Q: The target is uracil-DNA glycosylase from Alteromonadaceae: MKGHDELAAEARNCALCAPYLPHTPNPIFSTAKFAKVLIIGQAPGLKAHESGIAFNDASGDRLRSWLSVSKPTFYNPKLISILPMGFCFPGYKNGADAPPRKECAPTWHQAFLSQIRPELTVYIGRYAQQYYLPEYKNLTDAVYTTFAANAGHVALPHPSGRNNRWLAKNKWFEEESLPMLQHYVSNALQN

The starting minibinder is: MLSPWERFEEEFFARLAEFAEENGLDPEEEKAFYYQQAIQFAWYSDDPAEALLDFDFSEFLPE

Co-folded model of the target and the binder:
């Protein structure tokens, strides 16, 4: 069985999607074998692609606020690992973010998940939710129900400003779910 | 014959235009937001144009 460092090195050199990406592939993820919290996000944005740093943008600032964690904690993979549905920036389509490459998660996720046994898994956005939590027909039901169940995972809306409409319509998320999230994250980080 | 994703886009833009007119919205200003929601909704579907039939544009209107 391949060690975590060898697996991560292979994933960082992945060029599977090169013909379909707008830029040279730059896989962006942050993992450690026994991370306490695992974030399964969608795909890096342009700023993350350019910097090589996941969530190095306004969405990341909001996410860290939601989790109530500092940047040193968020970027320590032994505490919080980040495994997106697509490791590479997929570009834009019709003014929107293009979806994560369909090939990425099936190629890489099972190998990483066989080694990462988090106390808490956080699925961010519709792509992650649909892939891992297909029993929920929509993201809103997944968010509400996973917080109530407290079964070692939760679903979140993506922290992008593009979801401000959803946040305005679902005020229970900020008022009720975020305090619970912060409690779940704090507990997971303590073991 | 249109590809599955060409059929999806044709249906999406027709529905966006209809929805925008019904709600006093500018479809060009709303395109990026609704396209992102719709493609997320249909991305893992075997038939994205059919999945779009269940997509609820009105979900994102203010209360």

A: All structures and outcomes here are computed predictions, untested by experiment.

Q: What does F to E at binder position 13 do?

A: F13, in helix 1, rests against target N94. The replacement is predicted to strengthen binding, and this mutant becomes the parent. E13 makes no lasting contact. The binder releases target K93 and G95 but gains contacts with R126, Q130 and M85, so the benefit is probably indirect.

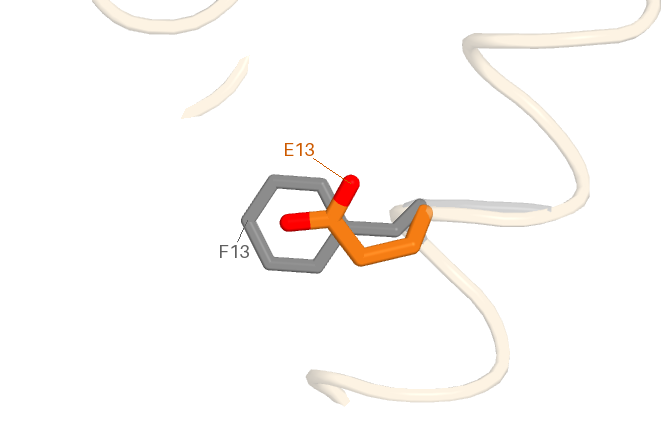
F to E at position 13, old binder overlaid on the new pose, with the old side chain gray, the new orange, and no target residues (otherwise blue) near enough to draw. The close-ups each come from a single predicted structure, whose polar contacts are dashed; a bond that most other predictions lack is treated as absent in the text.

Q: And F to Y at position 41?

A: F41, in helix 2, lies against target Q130 and hydrogen-bonds to it through the backbone. The mutant is predicted to bind much more weakly. Y41 meets target R126 instead, and binder Q37 and E59 lose their bonds to that arginine. In this parent, the added hydroxyl may unsettle the polar network.

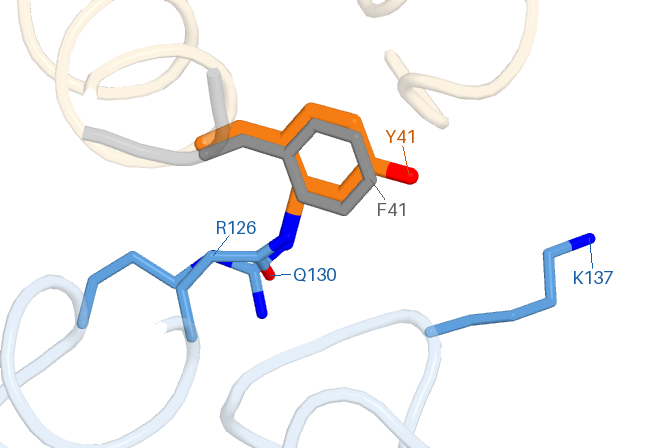
F to Y at position 41, with target R126, Q130 and K137.

Q: What about F to M at 41 with E to R at 59?

A: F41 touches target Q130. Loop residue E59 forms a salt bridge with target R126, touches N138, and hydrogen-bonds to L139, T140 and K169. The pair is predicted to be severely damaging. No reliable pose emerges; reversing the charge beside R126 is a plausible cause, though not isolated.

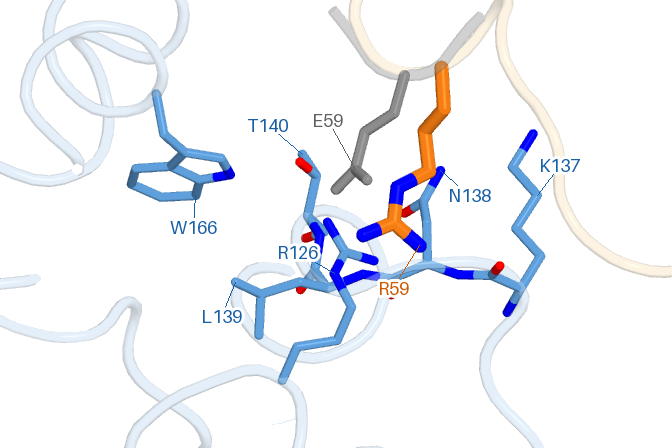
E to R at position 59, overlaid on the parent's pose, with target R126, N138, L139 and T140.

Q: How about E to Y at 30 and F to L at 33?

A: Both helix 2 residues engage target R165, E30 by charge and F33 by packing. Binding is predicted to weaken sharply. The binder cannot be placed with confidence, perhaps because the arginine loses both its acidic and its aromatic partner.

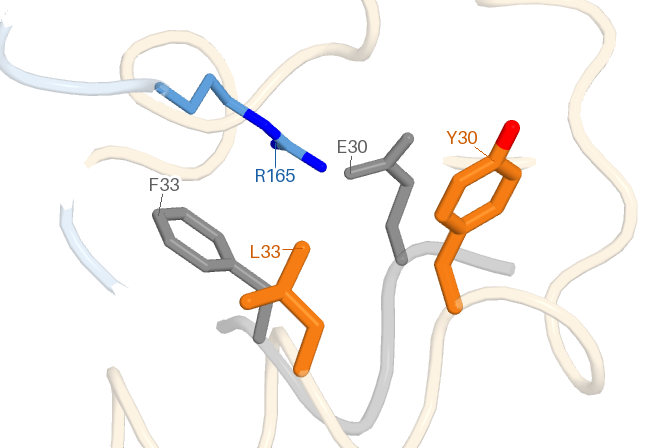
E to Y at position 30 and F to L at 33, with target R165.

Q: What happens with F to Y at 60?

A: F60, in the terminal loop, sits against target W166. The replacement is predicted to be highly damaging. Y60 only grazes target R165 and K169, suggesting that a hydroxyl fits poorly where the plain ring meets tryptophan.

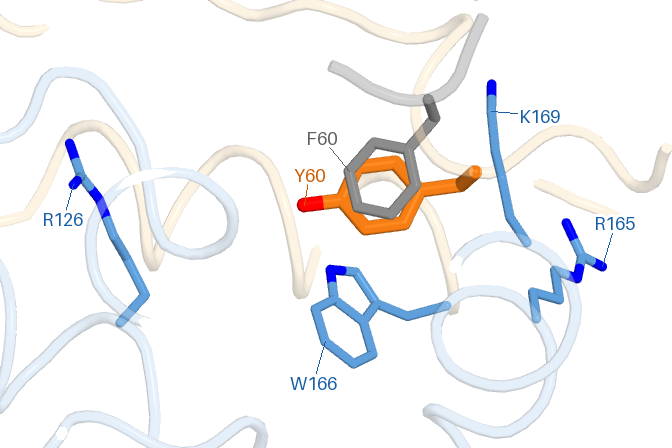
F to Y at position 60, with target R126, R165, W166 and K169.

Q: And Q to M at 40 with L to M at 61?

A: Q40, in helix 2, contacts target R126 and Y127, while the backbone of loop residue L61 bonds to target K169. This mutant is predicted to bind far more weakly. Both methionines keep those contacts, which leaves the loss unexplained.

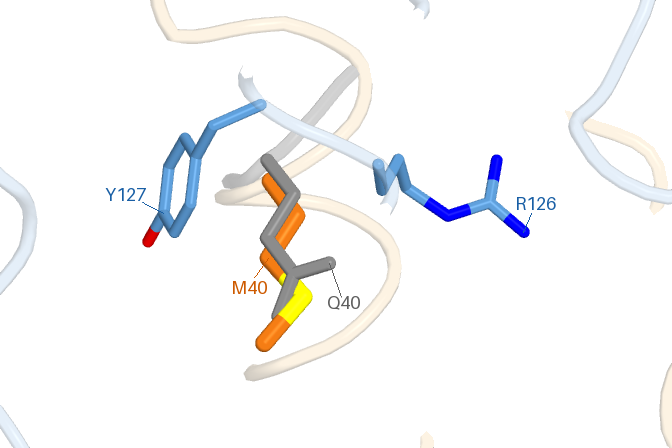
Q to M at position 40, with target R126 and Y127.

Q: What of Q to E at 37 and Q to I at 40?

A: Q37, in helix 2, hydrogen-bonds to target R126, and Q40 leans on R126 and Y127. The pair is predicted to be advantageous and is carried forward. E37 forms a salt bridge with R126 and I40 preserves the packing, although binder E30 and F33 loosen from target R165. The new charge pairing may explain the gain, but neither replacement appears alone.

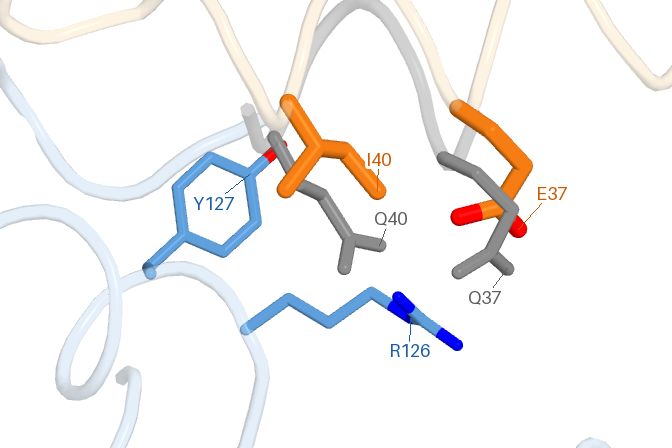
Q to E at position 37 and Q to I at 40, with target R126 and Y127.

Q: How do F to Y at 33, W to N at 43 and D to L at 56 fare?

A: F33 now only brushes target R165. W43, in helix 2, nestles against target P99, K102 and Y127 and bonds to the P100 backbone. Loop residue D56 pairs with target K137 and hydrogen-bonds to N138. Together they are predicted to weaken binding greatly. No dependable pose remains, possibly because both a broad ring and a salt bridge disappear.

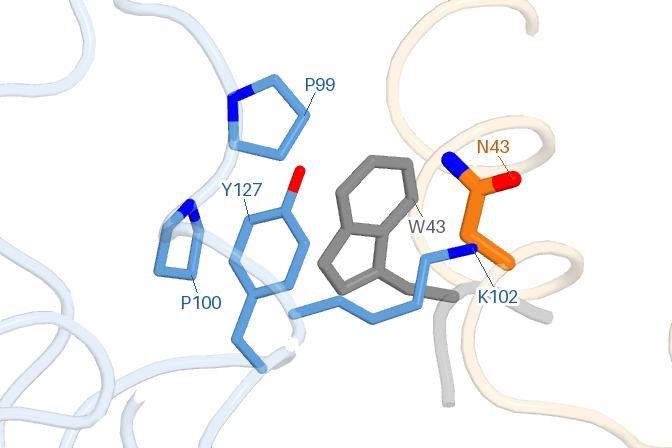
W to N at position 43, overlaid on the parent's pose, with target P99, P100, K102 and Y127.

Q: And I to L at 39?

A: I39, in helix 2, has no stable target contact in this parent. The replacement is predicted to be tolerated, without gain, so the parent stays. L39 skims target P99 and Y127, probably too lightly to matter.

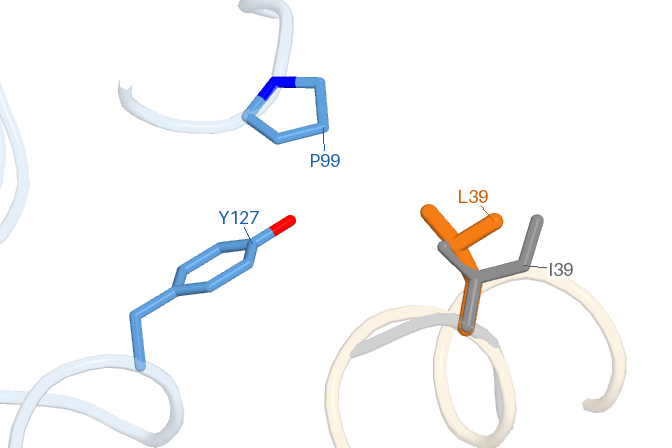
I to L at position 39, with target P99 and Y127.

Q: What about I to Q at 40, F to Y at 41 and A to K at 51?

A: I40 touches target R126 and Y127, F41 touches target Q130, and A51, in helix 3, has no steady partner. The mutant is predicted to bind more tightly and becomes the parent. Q40 and Y41 keep those contacts, K51 hydrogen-bonds to Q130, and binder E30 and F33 regain target R165. Lysine's reach may help, but the credit cannot be divided. Tyrosine at 41, damaging earlier, apparently depends on its surroundings.

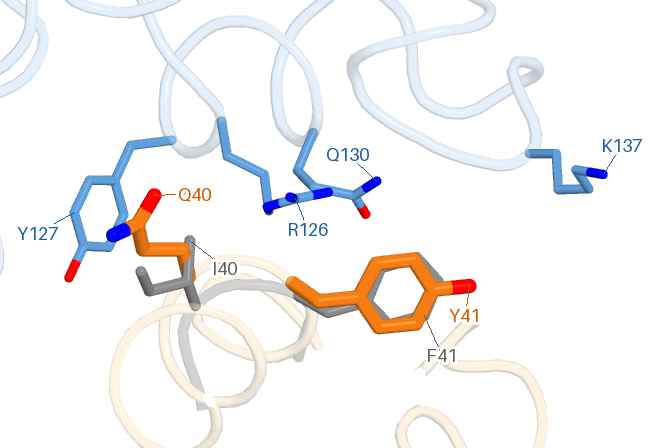
I to Q at position 40 and F to Y at 41, with target R126, Y127, Q130 and K137.

Q: What does Y to K at 41 do?

A: Y41 rests on target Q130. The replacement is predicted to be very damaging. K41 keeps that contact and bonds to the backbone of target K137, but binder K51 loses its hydrogen bond and D56 its salt bridge. Another positive charge among these lysines may disturb both.

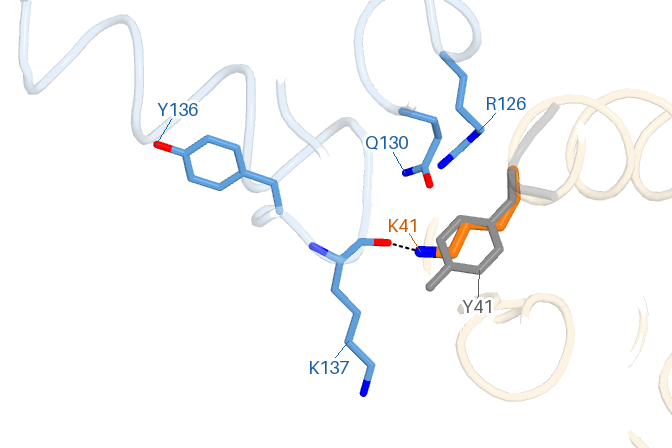
Y to K at position 41, with target R126, Q130, Y136 and K137.

Q: And F to K at 33 with Y to F at 41?

A: These rings lie against target R165 and Q130, respectively. Much weaker binding is predicted. K33 puts positive charge near R165, probably repelling it. F41 touches target Q130 and K137 while binder D56 loses its salt bridge, so either replacement could contribute.

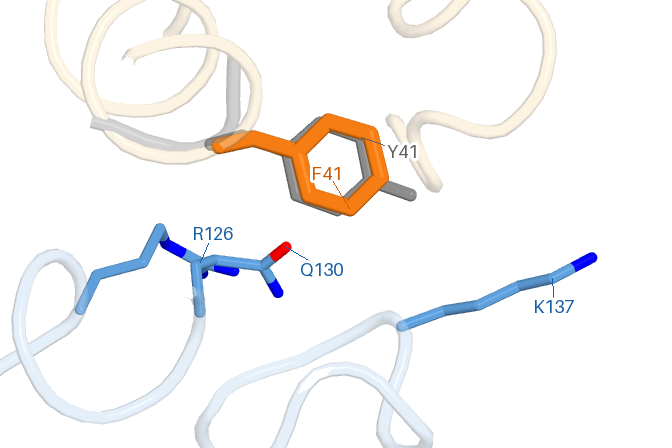
Y to F at position 41, with target R126, Q130 and K137.

Q: How about E to T at 37 and E to I at 59?

A: Both glutamates form salt bridges with target R126, and E59 also holds target N138, L139, T140 and K169. The pair is predicted to weaken binding drastically. The pose becomes uncertain, plausibly because neither new residue balances the arginine's charge and isoleucine's side chain cannot hydrogen-bond.

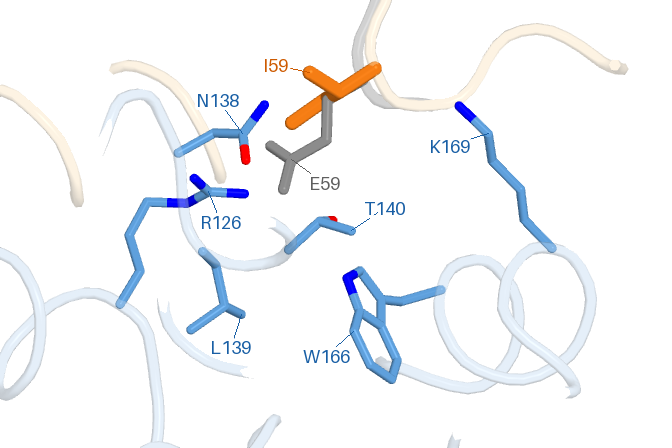
E to I at position 59, overlaid on the parent's pose, with target R126, N138, L139, T140 and K169.

Q: What of Y to L at 44, K to Q at 51 and D to P at 56?

A: Loop residue Y44 fits against target M85, K102, Y127 and Y131. K51 bonds to target Q130, and D56 to target K137 and N138. The combination is predicted to be heavily damaging. The binder shifts, L44 reaches only Q130, Q51 and P56 lack steady partners, and both salt bridges to target R126 break. Losing several anchors together likely lets it slide.

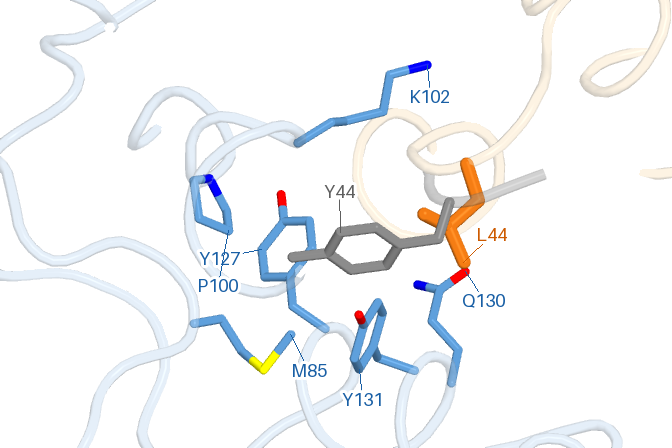
Y to L at position 44, with target M85, K102, Y127, Q130 and Y131.

Q: And F to R at 33 with Y to W at 34?

A: F33 presses on target R165, which its helix neighbor Y34 scarcely reaches. This mutant is predicted to bind far more weakly. R33 still touches R165, W34 has no persistent contact, and binder D56 loses its salt bridge. Repulsion between the arginines is a likely contributor.

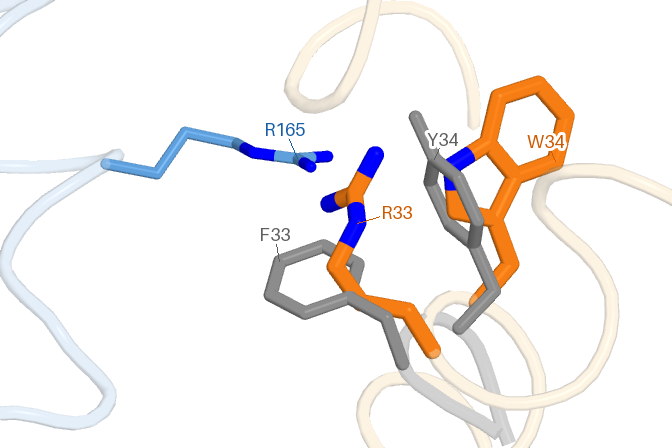
F to R at position 33 and Y to W at 34, with target R165.

Q: Which design comes out best?

A: The current parent, predicted to bind far more tightly than the start. It carries F to E at 13, Q to E at 37, F to Y at 41 and A to K at 51: MLSPWERFEEEFEARLAEFAEENGLDPEEEKAFYYQEAIQYAWYSDDPAEKLLDFDFSEFLPE

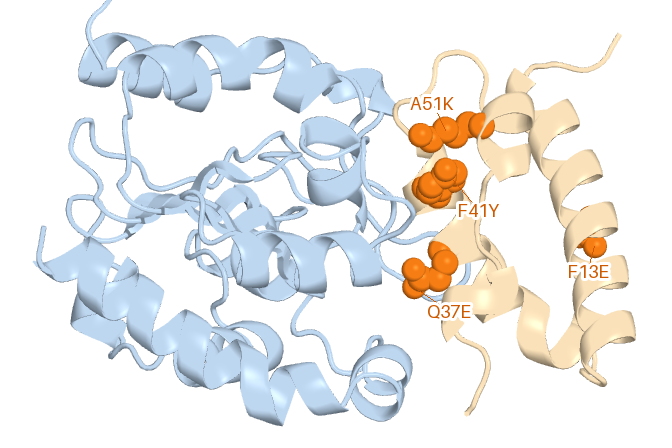
The final complex, target pale blue and binder pale orange, with side chains that differ from the start as orange spheres.

Q: What does this target want from a binder?

A: The predictions favor acids facing its basic residues: binder E37 and E59 at target R126, E30 at R165, and D56 at K137. They also favor aromatic packing, with binder W43 and Y44 around target Y127, F33 on R165, and F60 on W166. Target Q130 suits a ring at binder position 41, phenylalanine or tyrosine depending on context, with a hydrogen-bond donor at 51.

They disfavor positive charge at binder positions 33, 41 and 59, tyrosine at 60, and removing the acidic or aromatic anchors. Many of these preferences rest on combined replacements, so individual contributions remain uncertain.